# Reading the interface of a minibinder for ribonuclease VapC

The target is the bacterial ribonuclease VapC: MLDTNTVSDLLKGGATVARLQMSPVADVCISAVTEGELLFWLAKRPGATRLHAAVREFLRHVESVPWDSDAAASYGTLRASMTSSGKVLGALDMMIAAHALAIGLTLVTHDQAFSMVPGLLLDDWN

The starting design is a 64-residue minibinder: NPFLPKGMTARQRLDQLSAYLLAYQAYENGRTKEELLARARKYAPKVPDSQVLRLYERVKREEQ

This is the structural model for those sequences.
Amino acid sequence: MLDTNTVSDLLKGGATVARLQMSPVADVCISAVTEGELLFWLAKRPGATRLHAAVREFLRHVESVPWDSDAAASYGTLRASMTSSGKVLGALDMMIAAHALAIGLTLVTHDQAFSMVPGLLLDDWN
Amino acid sequence: NPFLPKGMTARQRLDQLSAYLLAYQAYENGRTKEELLARARKYAPKVPDSQVLRLYERVKREEQ
């Protein structure tokens, strides 16, 4: 499961595109929460027509997994655990982490804050 | 799905996306076609040069 920053890096360039070729197909997806963040990025840049086309092409080829009641159950457990241990993660990041946990996928990110999430497998495409 | 050939595997779809992203980045950053092909051979080696160049022309034509 790719986070928002990893998708942004794929669109901006660099070696991260090689990781699409090398990764298991099942790991190459996003949360619907990440889709919402990408669409917010586009809404801030209405005149960036090639960026809109590139994001649309990405979303055509990469599954956006619905944030459903299994994700919500995972989120409730995660939030309670993190609150009781005094750990702080952004609300959308916590929803994405809970989503990856619920479906048993590795989260691809370079944000070290996700290391606070118990049982979450992490990768970094750099 | 509306723009993808029937029977394309999920891996083939990701290979197409990789080539598209490299072509998009090359156009947005002012890279030459030679630089694009060099990067595609390195980072998306399963995609033929002819397909990479076709995707580049598509990116170039997408919205002026």

The site is mostly helical, taking in target residues from L10 to V28 and from T49 to S64. The binder lays its first helix across it, with further contacts from its opening loop and other two helices. All structures and binding outcomes here are computed, not measured. Each mutant is compared with its parent, the best design up to that point.

## The first helix and its neighbours

What happens when the binder takes R11E in helix 1 and Y43V in helix 2?

Predicted binding is essentially unchanged, so the parent stays. Binder R11 hydrogen-bonds to the backbone of target L20, Q21 and S23, whereas E11 only grazes target V25. Binder V43 keeps the contact with target A18 and adds V17. Either the arginine's bonds are dispensable or new contacts offset their loss.

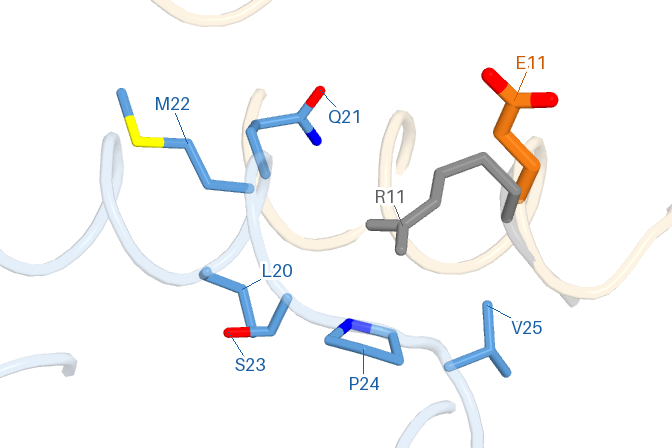
R11E is shown with the old side chain gray, the new one orange, and target residues L20 through V25 blue. Here and below, any dashes link polar atoms that lie close in one sampled model; some don't hold up in repeat predictions, and the text doesn't count them.

How do N29S in helix 1 and E62D in helix 3 fare?

They make no appreciable difference to predicted binding and are not kept. Binder N29 has only a glancing contact with target K12 to lose, and the shorter acid at position 62 still rests against target A53.

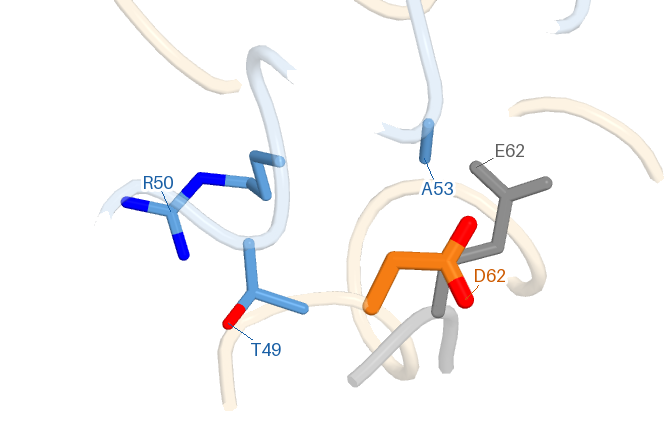
E62D appears beside target T49, R50 and A53.

What follows from replacing two binder arginines, with R13M in helix 1 and R39Y in helix 2?

Predicted binding is again about the same, and the parent stands. Methionine lies against target H61, which binder R13 only brushes, while tyrosine gives up a faint contact with target G14. Neither positive charge seems essential.

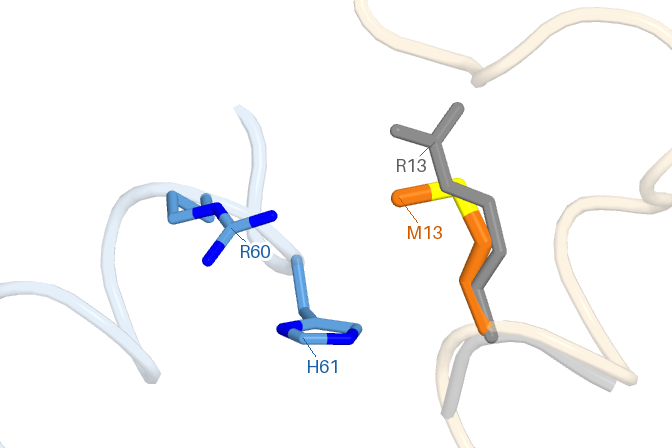
R13M is drawn with target R60 and H61.

What do L14I in helix 1 and L55A in helix 3 do together?

Predicted binding is improved, and this mutant becomes the parent. Binder I14 keeps leucine's contacts with target V25 and V28 and adds L20, while binder S18 settles against target Q21. Position 55 makes no lasting target contact before or after. Isoleucine's branching may suit this hydrophobic patch better, although the pair does not separate the two effects.

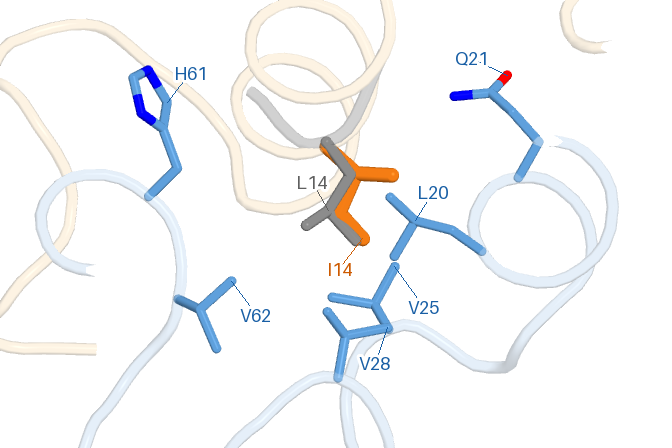
L14I sits among target L20, Q21, V25 and V28.

How does the binder respond to A10K and R11S, near the start of helix 1?

Predicted binding holds steady, and neither substitution is carried forward. Binder K10 still touches target V25 and adds a salt bridge to E63, but S11 lacks arginine's hydrogen bonds to the target backbone at Q21 and S23. The gain and loss may cancel, or both may matter little.

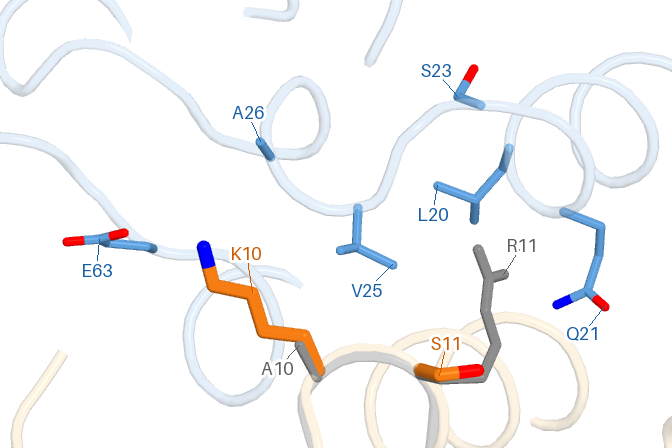
A10K and R11S are shown near target Q21, S23, V25 and E63.

What if helix 1 carries R11F and Q25R?

The pair reduces predicted binding and is dropped. Binder F11 trades backbone hydrogen bonds for contact with target V25. Binder R25 stays against target K12 and G13 and bonds to the K12 backbone. Since other mutants lose R11 without penalty, the cause may be the aromatic ring itself or the new positive charge beside target K12.

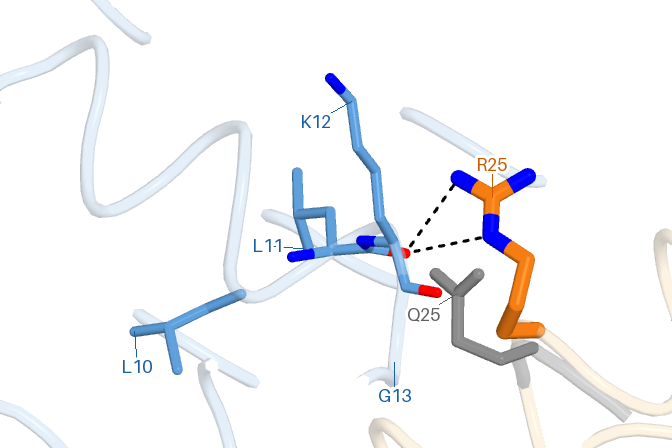
Q25R is drawn alongside target L10 through G13.

## The flanking contacts and the middle of helix 1

What is the effect of F3N in the opening loop with R58Q in helix 3?

Predicted binding improves, giving a new parent. Binder R58 forms a salt bridge with target E57 but also lies near the positive target R60. Glutamine hydrogen-bonds to E57 without that repulsion. Position 3 barely reaches the target with either side chain. Charge relief is a plausible explanation, but neither substitution is tested alone.

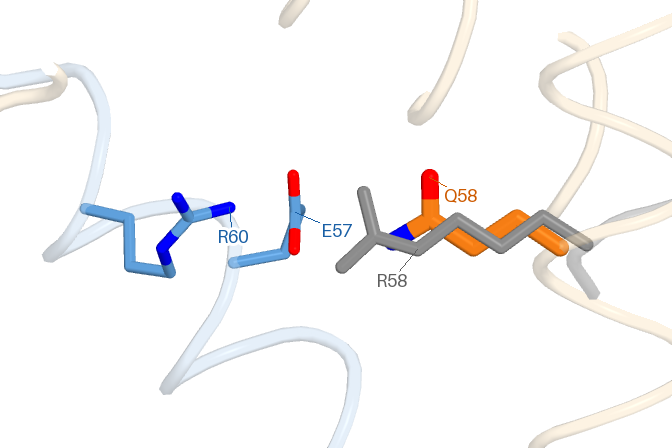
R58Q appears with target E57 and R60.

Where do D15A in helix 1 and R39F in helix 2 leave the design?

Predicted binding is reduced, so the parent is retained. Alanine cannot make the hydrogen bond from binder D15 to target Q21. Binder F39 leans on target G14, while binder L21 loses contact with target L11. The missing polar bond may be the cost, though the new ring could also disturb the fit.

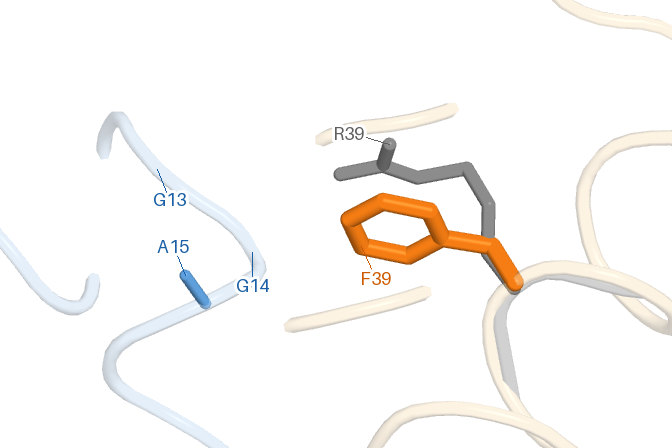
R39F is shown beside target G13, G14 and A15.

What comes of A10I and S18V, both in helix 1?

Predicted binding is greatly reduced, and the mutant is set aside. Binder I10 touches target V25, as alanine does. Binder V18 contacts target V17, L20 and Q21 but loses serine's hydrogen bond to Q21, and binder A44 parts from that glutamine too. A small polar residue may fit position 18 better, although crowding at position 10 cannot be excluded.

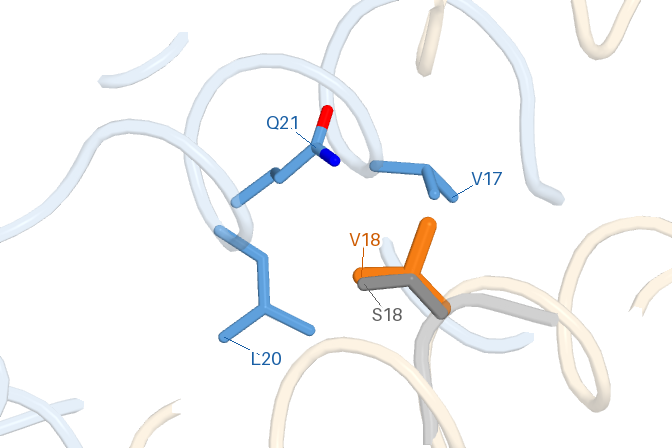
S18V is drawn with target V17, L20 and Q21.

How do L17A and L21N, one turn apart on helix 1, affect the complex?

Predicted binding falls sharply, and the parent stays. In the parent, binder L17 nestles against target L20, F58 and H61, and binder L21 against target L10, L11 and V17. The mutant cannot be placed reliably, so its contacts are unknown. Shrinking one leucine and making the other polar probably strips too much from the hydrophobic centre.

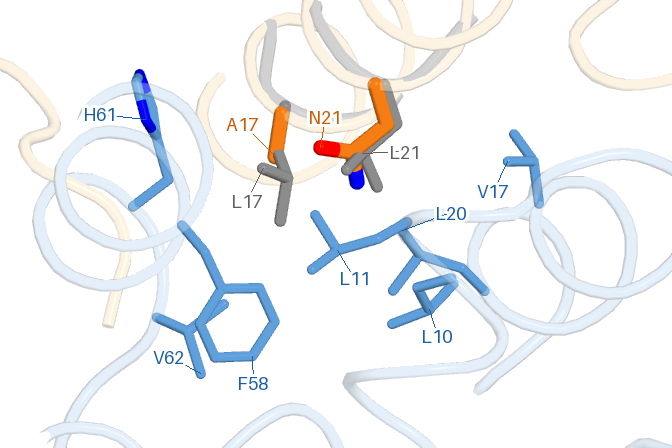
L17A and L21N are overlaid on the parent's pose, near target L10, L11, V17, L20, F58 and H61.

What about L21I together with Q58R, which restores the arginine in helix 3?

Predicted binding is effectively unchanged, so the parent keeps L21 and Q58. Isoleucine reaches the same target residues, L10, L11 and V17, and arginine regains the salt bridge to target E57. This cautions against crediting R58Q alone for the earlier improvement.

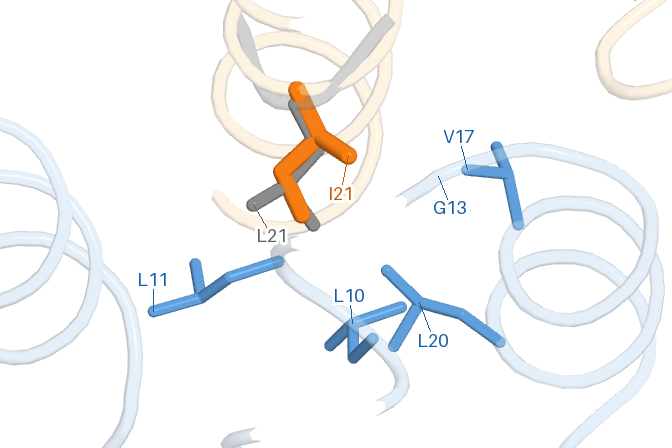
L21I sits near target L10, L11, G13, V17 and L20.

How does N1Y at the binder's tip combine with I14M in helix 1?

The result is reduced predicted binding, and both are discarded. Binder Y1 gains contacts with target R56 and L59. Binder M14 keeps target L20 and V28 and bonds through its backbone to Q21, but loses V25. Flexible methionine may fill this patch less well than isoleucine, though the tyrosine could share the blame.

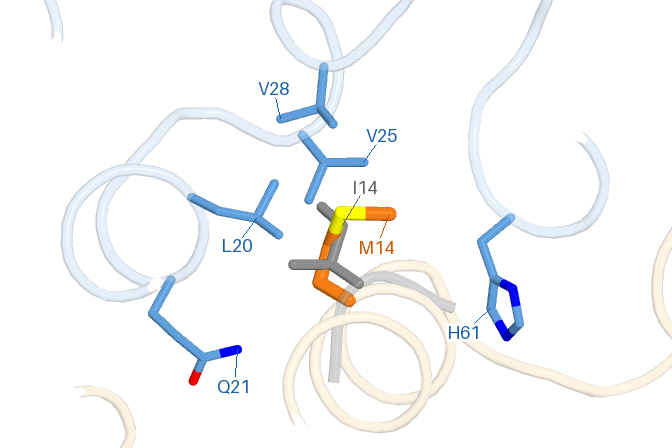
I14M is shown among target L20, Q21, V25 and V28.

What happens when L21I is paired with R13Y, also in helix 1?

This combination reduces predicted binding and is not adopted. Binder Y13 rests on target H61, as arginine does, but binder I21 and Q25 both lose target L11. Because L21I is tolerated alongside Q58R, the tyrosine or the pairing is the likelier cause.

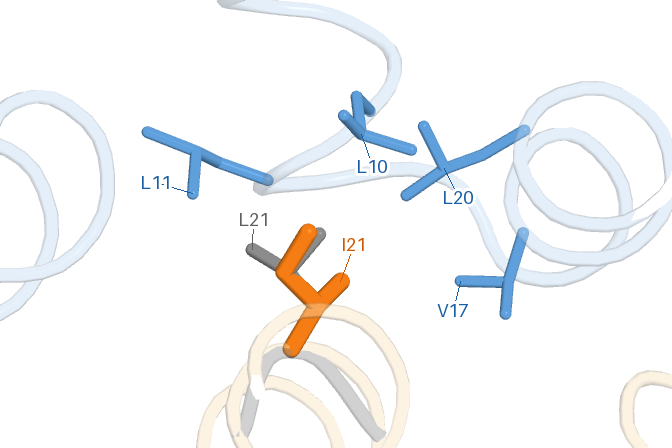
L21I appears with target L10, L11, V17 and L20.

What does exchanging a serine and a tyrosine in helix 1, through S18Y and Y24S, do?

Predicted binding is reduced, leaving the parent in place. Binder Y18 touches target V17 and Q21 without serine's hydrogen bond. Binder S24 abandons the ring's contacts with target L11, R50 and A54, and binder Y20 also loses target A54. Either substitution could account for the decline.

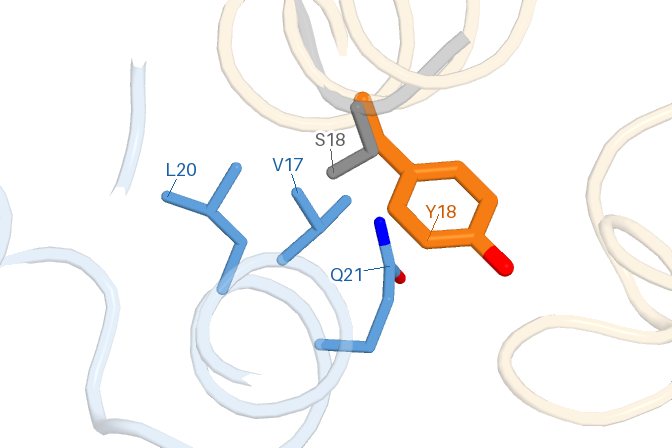
S18Y is drawn beside target V17, L20 and Q21.

## The opening loop and the hydrophobic centre

What do N1S and P5V do in the binder's opening loop?

They improve predicted binding, and the mutant becomes the parent. Binder V5 keeps proline's contact with target R60 and adds a hydrogen bond between the two backbones. Unlike proline, valine has a backbone NH to donate, which may help secure the loop. Binder N3 also gains a hydrogen bond to target E35. Binder S1 only skims target S64, so P5V is the likelier contributor.

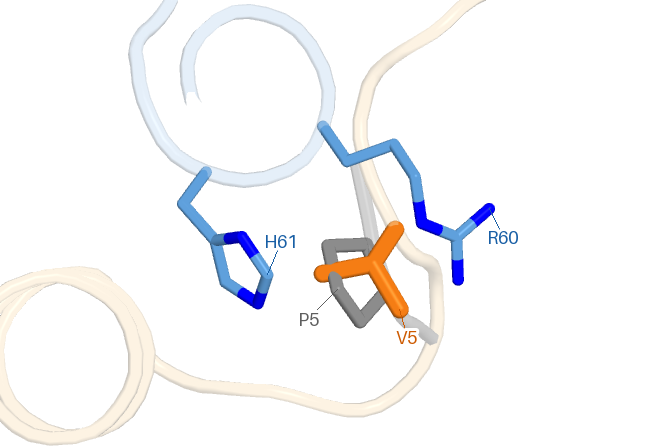
P5V is shown with target R60 and H61.

How does the design take L4I in that loop and L21A in helix 1?

Predicted binding stays about level, and the parent is kept. Binder I4 adds target E63 to its contacts with H61 and V62. Binder A21 scarcely reaches the hydrophobic patch, but binder L17 picks up target L10, perhaps compensating. The sharp fall with L17A and L21N may therefore owe more to losing L17, or to burying asparagine, than to reduced bulk at position 21.

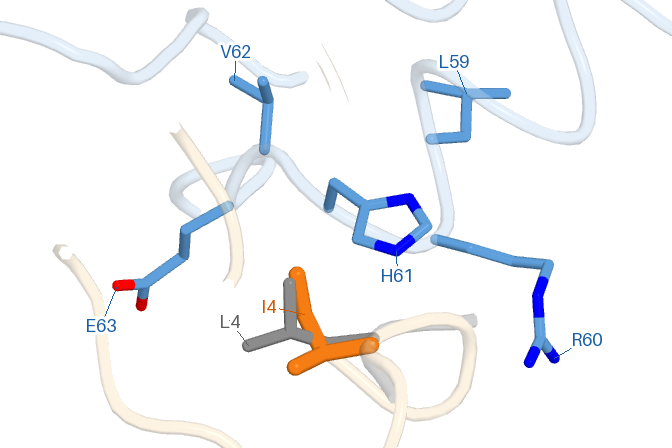
L4I appears alongside target L59 through E63.

## The whole interface

The best design carries N1S, F3N, P5V, L14I, L55A and R58Q. Its predicted binding is greatly improved over the start, and its interface is modelled with confidence.

Its sequence is: SPNLVKGMTARQRIDQLSAYLLAYQAYENGRTKEELLARARKYAPKVPDSQVLRAYEQVKREEQ

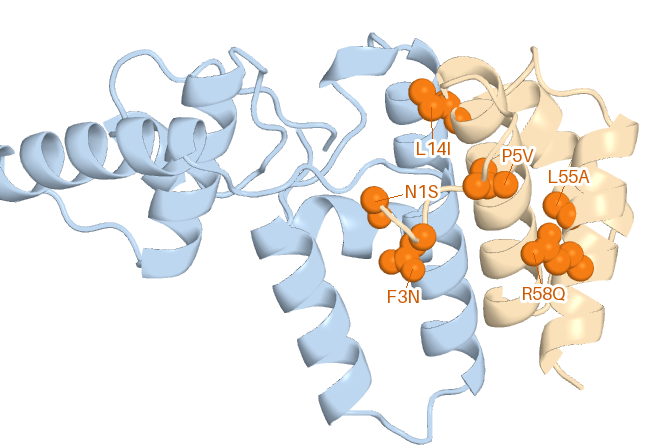
The final complex shows the target in pale blue and the binder in pale orange, with side chains that differ from the start as orange spheres.

The predictions favor a hydrophobic stripe along binder helix 1: isoleucine at 14 against target L20, V25 and V28, leucine at 17 against target L20, F58 and H61, and tyrosines at 20 and 24 near target A54. Binder position 21 can accept nonpolar side chains of several sizes. Beside this stripe, binder D15 and the small S18 hydrogen-bond to target Q21. In the loop, valine at 5 offers a backbone bond to target R60, while either glutamine or arginine at binder position 58 can engage target E57.

Because the substitutions come in pairs, individual assignments remain inferences. Still, the predictions argue against trading the polar partners of target Q21 for hydrophobic side chains, removing both central leucines, or bringing a positive charge next to target K12. Added aromatic rings at binder positions 1, 11, 13, 18 and 39 never accompany improved predicted binding, even where they make new contacts.